How do you get a nanobody to grip a surface where aromatic rings and prolines sit right beside acidic and basic side chains? That is the problem at this site on a bacterial cupin domain protein: covering the nonpolar parts also takes water away from polar groups, which then need new partners.

Target: MEETMNQELIEIKSCGEPGYHPLVYFGGWRVAFLNDTARFHLEQIREMQRHNTSDEVFLLIQGSCTLYVAAALESGIGEITAVELEPGRMYNVRKGVWHTHVTGPGAKIAIIEDADVSPDNSELISVDPRALYEAQNRENGGGAGNALPTQNGE

Starting nanobody: EVQLVESGGGLVQPGGSLRLSCAASGFDLSFYTMYWVRQAPGKGLEWVSEIKPRGGKKKYADSVEGRFTISRDNAKNTLYLQMNSLRPEDTAVYYCAKFDPYDWTPENRFGSRGQGTLVTVSS

Predicted starting complex, target first:
């Protein structure tokens, strides 16, 4: 529950619940928290999305998050690049760029985006989570990163 | 906890009108794109209308354009669908739904929805 204060002067919002929670609107934008939950784990990812009318800013507050981006091509999707978010840096995904995200335990990200984002100005494309795993490995030089689910053992 | 409760359905003659309501709790519906969807007997879900966040644009399926109006009252956290010039093919269970840009798929664009409210249009 949000604190009750004089909201004519200052609006204070927070949310610890899993998933996506828009909290503040201003001037056609909204600011949301994206809190870690199972569907943001690598093994659950099946699509990337793009927003064709707006950019989207990611700002890591706590925990870990990998952002995956790729250019849109006539043939579909370009090479996927993995970006490990660092605290204190803003990551602006340009309009039309395919993207998705993978969170680690307890992650919280602030999202700044147009309030107008919806299916009629956005698209999805199917992706195999192995492609995301491989992109992360290229970026990390084959080191540790988000893991695919295993059927037997690790 | 997120809840959506639809109401206002009923039996109406062709050419009649109904106003559906969707009371939301556990979230601020003005922050989300909201939908009306319907399911006719023996059919899949059909998108009917949407309204975008805050002062947002409205869109309608071709089959209802000019007859239905989506709206919301942010102070009451309630979504509405005004249905005019009703036809027998509008008979369906109507649901309101919340779009979640971090939990949508091609197969499920509509996220959370309520139990629905039945609209029957017949003579």
């Amino acid at each position: 529950m949000e604190e009750t204060m004089n909201q004519e002067l200052i609006e204070i919002k927070s949310c610890g619940e899993p998933g996506y929670h828009p909290l503040v609107y201003f001037g056609g934008w909204r600011v949301a928290f994206l809190n870690d939950t199972a569907r943001f784990h690598l093994e659950q990812i099946r699509e990337m999305q793009r927003h064709n009318t707006s950019d989207e800013v990611f700002l890591l507050i706590q925990g870990s998050c990998t952002l995956y981006v790729a250019a849109a091509l006539e043939s579909g999707i370009g090479e996927i690049t993995a970006v490990e978010l660092e605290p204190g840096r803003m990551y602006n995904v340009r309009k039309g760029v395919w993207h998705t995200h993978v969170t680690g335990p307890g992650a919280k990200i602030a999202i700044i985006e147009d309030a107008d984002v919806s299916p009629d100005n956005s698209e999805l494309i199917s992706v195999d989570p192995r492609a995301l795993y491989e992109a992360q490995n290229r970026e990390n030089g084959g080191g540790a990163g988000n893991a695919l689910p295993t059927q037997n053992g690790e | 906890e997120v809840q959506l409760v639809e109401s206002g359905g009923g039996l109406v003659q062709p050419g009649g009108s109904l106003r559906l309501s969707c009371a939301a709790s556990g979230f601020d519906l003005s922050f989300y794109t909201m939908y009306w969807v319907r399911q006719a007997p023996g059919k899949g879900l059909e998108w009917v209308s949407e309204i975008k966040p805050r002062g947002g644009k409205k869109k309608y399926a071709d089959s209802v354009e000019g007859r239905f109006t989506i709206s919301r009252d942010n102070a009451k956290n309630t979504l509405y669908l005004q249905m005019n010039s009703l036809r027998p093919e509008d008979t369906a269970v109507y649901y309101c739904a919340k779009f979640d840009p971090y939990d949508w798929t091609p197969e499920n664009r509509f996220g959370s929805r309520g139990q629905g409210t039945l609209v029957t249009v017949s003579s």

All structures and changes in binding here come from computation, not measurement. Numbering is sequential along each chain, with no antibody scheme.

Initially, CDR1 and CDR2 cover the target's P22 and Y25 and reach its D116–D120 loop, while CDR3 spans target residues including Y20, R39, P119 and L124. Every mutation is in the binder, and each design is built on and compared with the reference, meaning the best design so far.

F99→I with D103→E, both in CDR3, is far less likely to bind, by the model. In the reference, F99 rests on target S118 and P119, and D103 forms a salt bridge with target R39. The mutant cannot be placed reliably, so there are no new contacts to explain the drop.

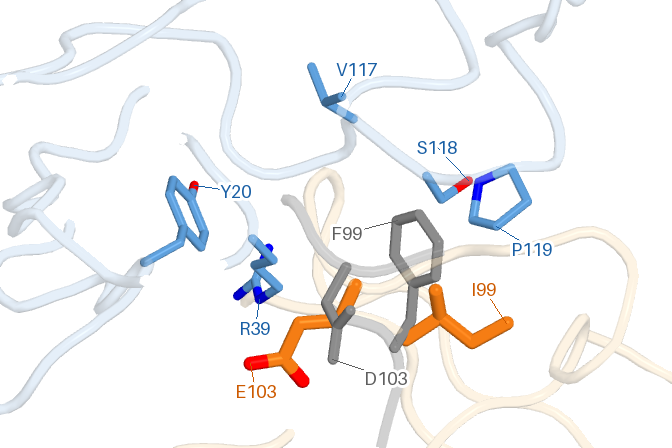
F99→I and D103→E, with old side chains in gray, new ones in orange, and target residues including R39, S118 and P119 in blue. Only one of the repeated predictions is pictured each time, with dashes for its possible hydrogen bonds; the text follows the consensus of the predictions, so the two can differ.

P53→N in CDR2 with P101→H in CDR3 is far inferior by the score. The prolines lie against target Y25 and Y20, respectively, and the P101 backbone hydrogen-bonds to target Q49. Again the mutant's placement is uncertain. Prolines restrict backbone motion, so looser loops are one possible cause.

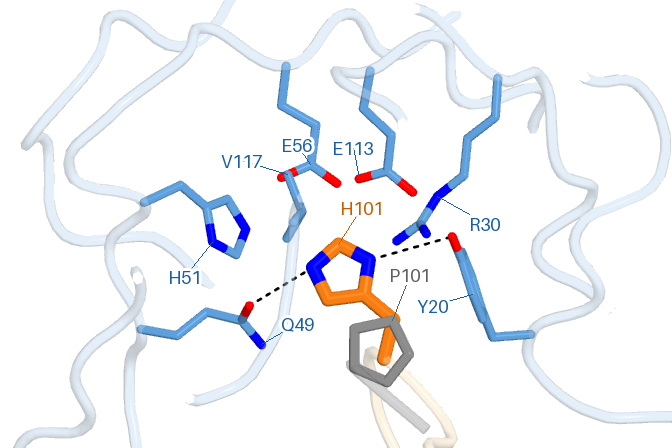
P101→H among target residues including Y20, Q49 and H51.

The CDR1 pair F31→L and T33→N is more likely to bind, by the model, and becomes the reference. L31 keeps the contacts with target P22 and Y25, including the backbone hydrogen bond to Y25, but lets go of L23. N33 grazes target V117 and S118 as threonine does, and also brushes R30 and A115. Binder K52 loses a hydrogen bond to the target's D116 backbone, while binder E107 no longer sits near target E47. Less repulsion may help, but neither mutation can be credited alone.

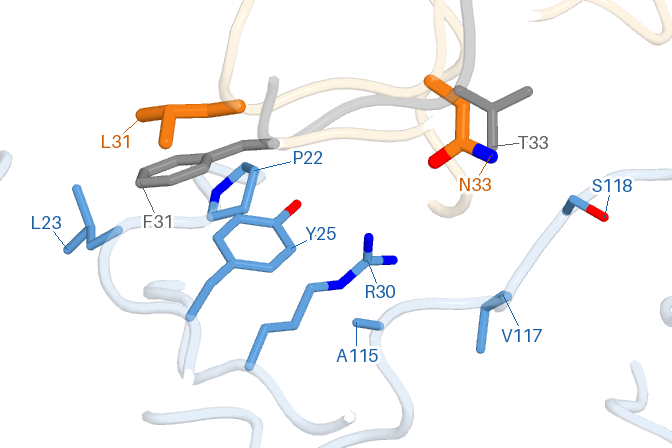
F31→L and T33→N with target P22, Y25, V117 and S118.

F110→Y in CDR3 is superior by the score and is carried forward. Both rings lie against target P119, so the contacts don't explain the gain. Tyrosine's hydroxyl may simply suit the polar surroundings better.

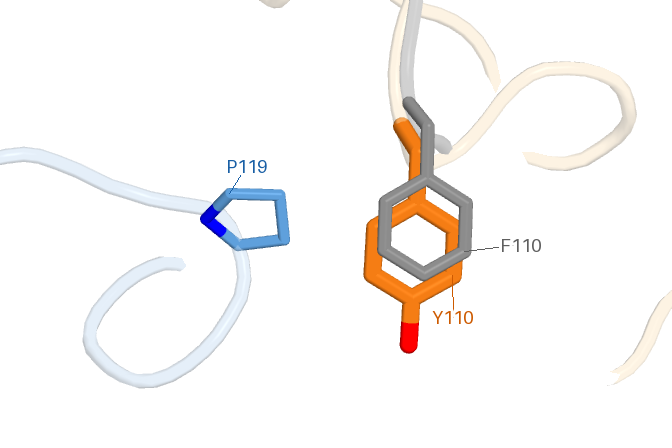
F110→Y beside target P119.

With Y35→V in CDR1 and P101→V, the model finds binding far less likely. V101 preserves proline's contacts with target Y20 and Q49, but V35 falls short of target P119, which Y35 touches. Binder Y110 also leaves P119, R109 loses its hydrogen bond to that residue's backbone, and W104 loses one to target Q49. The damage plausibly centers on P119, although either mutation could contribute.

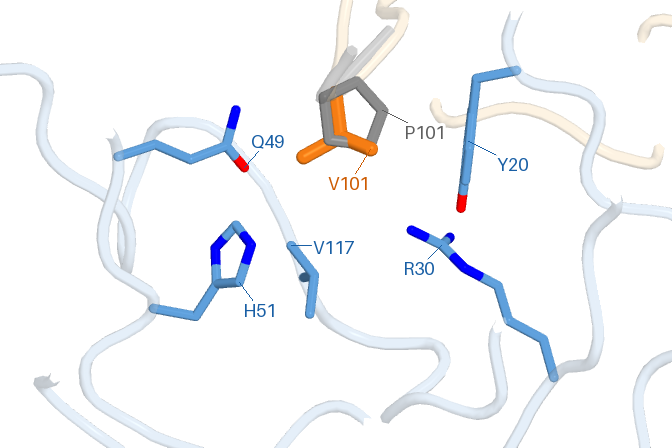
P101→V near target Y20, Q49 and H51.

G55→D in CDR2 with Y102→K in CDR3 comes out superior by the score, and both join the reference. Position 55 makes no lasting contact before or after. Y102 sits among target Y20, L34, F40 and H101, hydrogen-bonding to E56 and, through its own backbone, to R39. K102 keeps those neighbors and the backbone bond, forms a salt bridge with E56 and adds a hydrogen bond to target Q49.

Lysine seems a good match for this pocket, with a hydrocarbon stem for the walls and a positive tip for the acid. That may outweigh the hydrogen bonds lost from binder N33 to target V117 and from binder W104 to Q49, though K102 is never tested without D55.

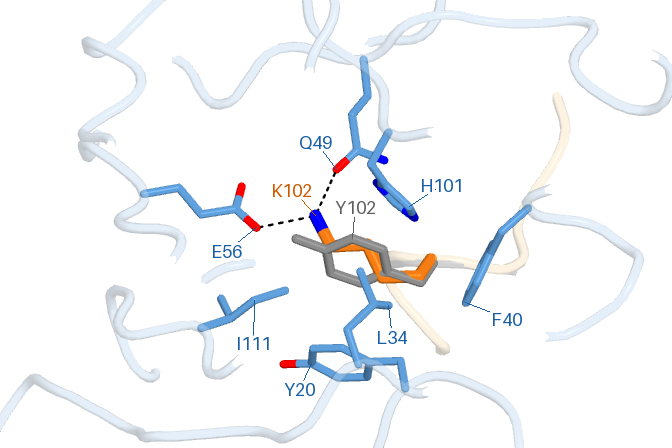
Y102→K with target Y20, L34, F40, Q49, E56 and H101.

Combining F99→S and R109→H in CDR3 makes binding much less likely, by the model. Serine gives up phenylalanine's hold on target S118 and P119. Histidine still touches P119 but lacks arginine's hydrogen bond to its backbone, and binder Y35 loses P119 too. Gains elsewhere, such as a hydrogen bond from binder Y32 to target H21, apparently cannot compensate.

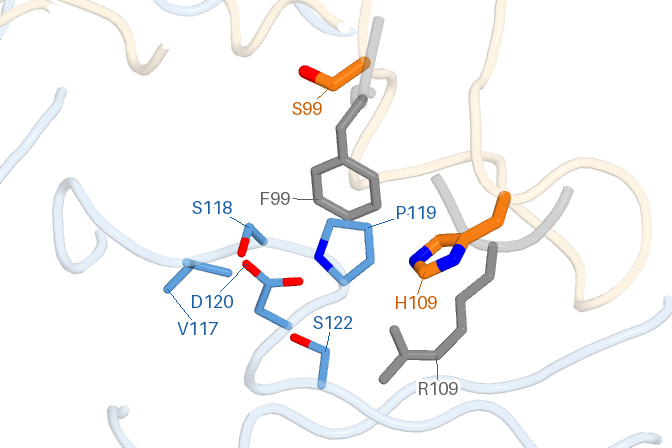
R109→H and F99→S around target S118, P119 and D120.

Y32→G in CDR1 plus F99→L gives a far inferior score. Glycine has no side chain to replace the ring on target P22, and leucine reaches target P119 but not S118. The nanobody shifts, picking up target K13 and E17 while breaking the salt bridge from binder K59 to target D120. Those new contacts probably reflect a binder that has slipped from its seat.

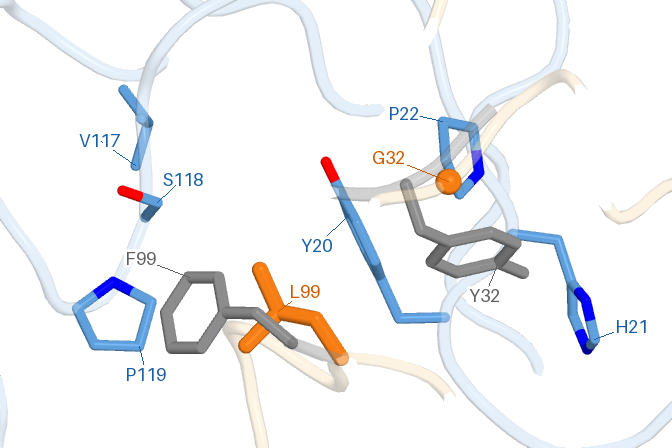
F99→L and Y32→G with target P22, S118 and P119.

N33→I together with R54→S in CDR2 is less likely to bind, by the model. I33 presses on target S118 where asparagine only skims it, and S54 still meets target Y25, as arginine does. The losses appear elsewhere: binder Y35, D100 and W104 part from target P119, Y20 and E123, respectively. That suggests an indirect cost to the overall fit.

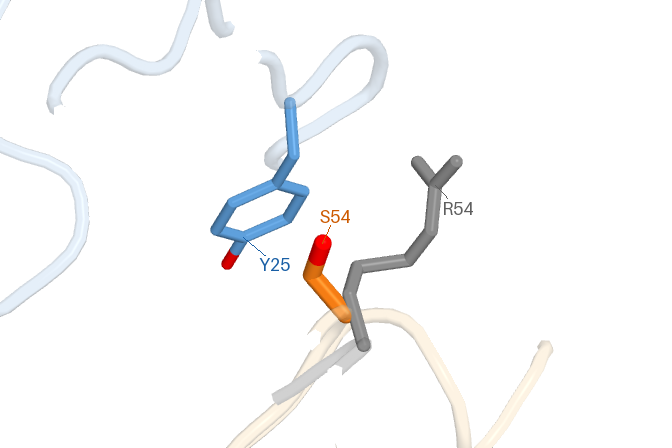
R54→S next to target Y25.

F99→V on its own is far inferior by the score. Valine keeps target P119 but loses S118, while binder Y35 comes off P119 and binder K59 off target D120. New salt bridges, from binder K102 to target E113 and binder R109 to D120, don't rescue it. This design isolates position 99 and suggests that being hydrophobic is not enough there: the ring's size and flat face probably help seat the target loop.

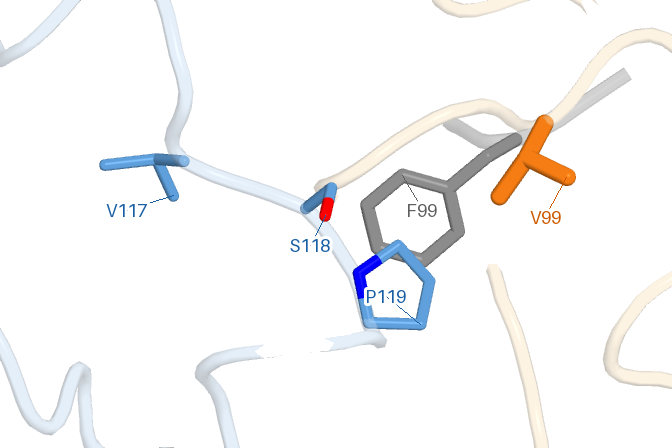
F99→V beside target V117, S118 and P119.

The model rates P53→V with W104→V, the latter in CDR3, much less likely to bind. V53 retains the contact with target Y25. Tryptophan, however, stretches across target P119, S122, E123 and L124, and valine reaches only L124. Losing that broad cover is the likelier cause.

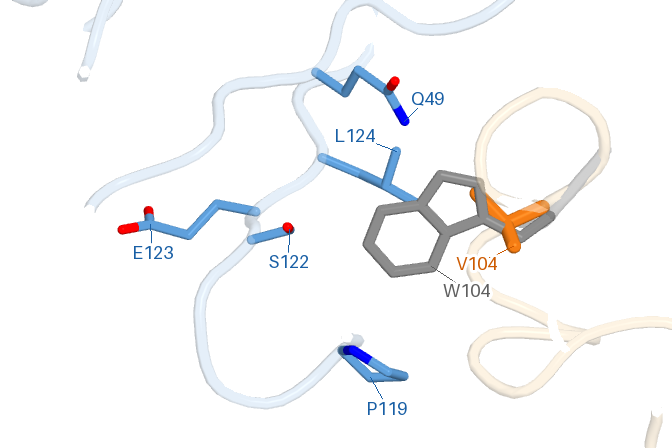
W104→V with target P119, S122, E123 and L124.

Pairing F99→L with R109→F yields a design far inferior by the score. This time leucine touches both target S118 and P119. F109 stays against P119, but its ring cannot donate arginine's hydrogen bond. Binder Y35 again loses P119, and binder K102 loses target L34, so the fit may be poorer even though the mutated positions keep their neighbors.

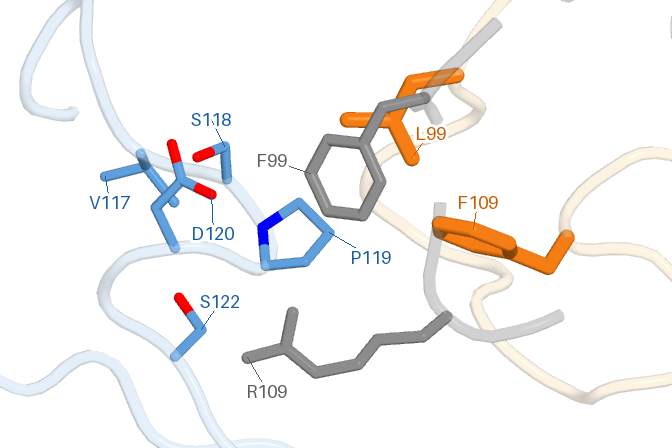
F99→L and R109→F near target S118, P119 and D120.

N33→Q with W104→Y lowers the modelled likelihood of binding. Q33 keeps only a glancing contact with target S118. Y104 reaches target P119 and L124 but misses S122 and E123. Binder Y35 and Y110 leave P119, and R109 trades its hydrogen bond there for a salt bridge with target D120. The drop is smaller than in the V104 design, as if a ring partly replaces tryptophan, though the accompanying mutations differ.

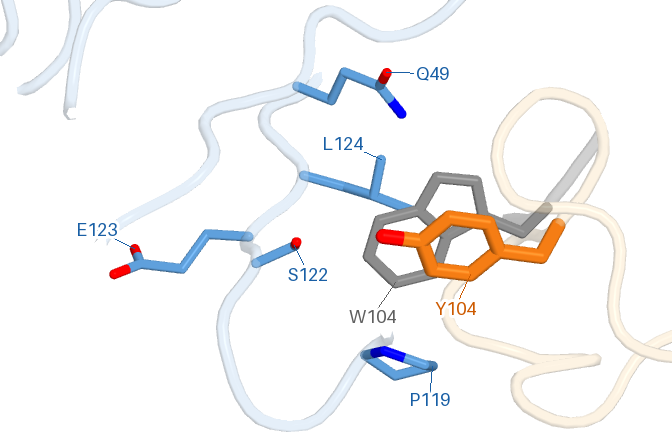
W104→Y alongside target P119, S122, E123 and L124.

N33→H alone is about level by the score, so the reference keeps asparagine. In place of light contacts, histidine hydrogen-bonds to the target backbone at A115 and V117 and leans on D116 and S118. The contacts don't explain the tie, although the cost of stripping water from these polar groups may cancel the gain.

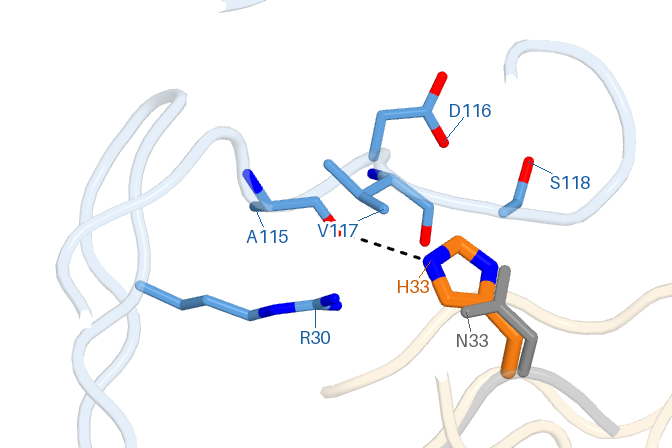
N33→H with target A115, D116, V117 and S118.

After D100→R and P106→G in CDR3, binding is far less likely, by the model. D100 touches target Y20 and pairs with target R39, whereas R100 sets one positive charge beside another. G106 exchanges proline's contact with target E47 and L124 for a backbone hydrogen bond to E47, and binder P101 loses its bond to target Q49. Repulsion and a floppier loop could both contribute.

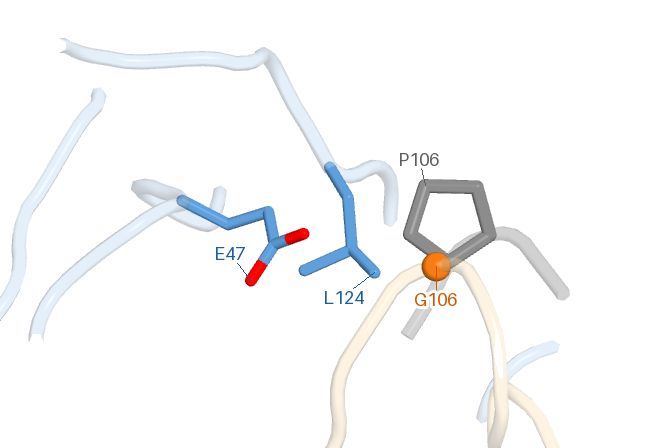
P106→G beside target E47 and L124.

By the score, R54→H with Y110→A is far inferior. H54 maintains the contact with target Y25, but alanine cannot reach target P119 as tyrosine does. Binder W104 and P106 also lose target E123 and E47, respectively. The missing ring is the more obvious suspect, perhaps because it also braces CDR3.

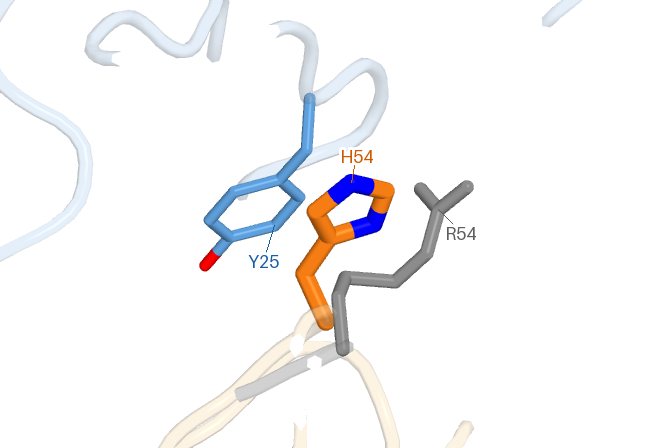
R54→H next to target Y25.

W104→I with R109→D is much less likely to bind, according to the model. Like valine, isoleucine retains only target L124 from tryptophan's footprint. D109 hardly reaches target P119 and cannot donate a hydrogen bond to its backbone. An acid may also be unwelcome near an already acidic loop.

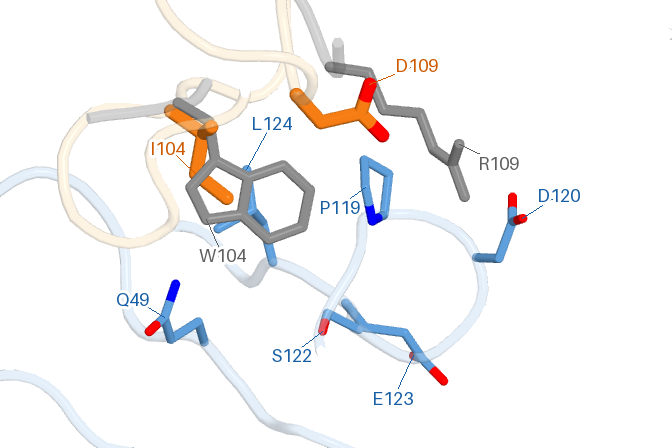
W104→I and R109→D with target P119, D120, S122 and L124.

The best design overall carries F31→L, T33→N, G55→D, Y102→K and F110→Y. By the model, it is far more likely to bind than the starting nanobody, and its interface is predicted with confidence.

Final nanobody: EVQLVESGGGLVQPGGSLRLSCAASGFDLSLYNMYWVRQAPGKGLEWVSEIKPRDGKKKYADSVEGRFTISRDNAKNTLYLQMNSLRPEDTAVYYCAKFDPKDWTPENRYGSRGQGTLVTVSS

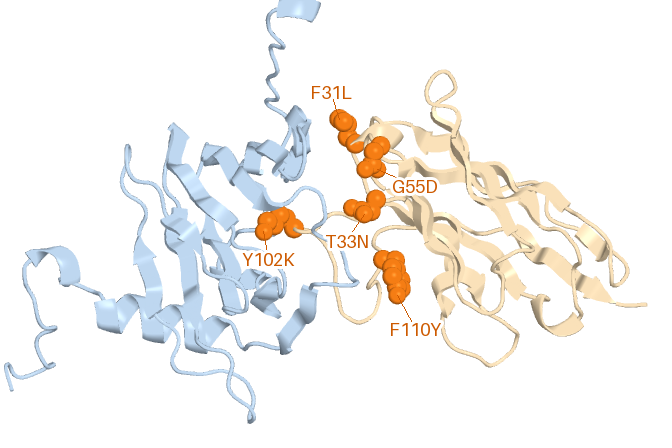
The final complex, with the target in pale blue, the binder in pale orange and side chains that differ from the start as orange spheres.

So what does this target want? The predictions favor surrounding its P119 with large binder side chains: aromatic Y35, F99, W104 and Y110, plus R109 to hydrogen-bond to the backbone. The evidence is cleanest for phenylalanine over valine at 99 and tyrosine over phenylalanine at 110, since the rest comes from paired mutations.

They also favor matched charges, with binder K102 reaching through a nonpolar pocket to target E56, binder D100 and D103 facing target R39, and binder K52 and K59 (never varied) facing target D116 and D120. Leucine suffices at binder position 31 against target Y25, and position 33 accepts asparagine or histidine.

The predictions argue against shrinking the rings around target P119 or putting a positive charge beside target R39, and more tentatively against replacing binder prolines 53, 101 and 106. In these models, extra polar contacts elsewhere don't make up for a loosened fit around P119.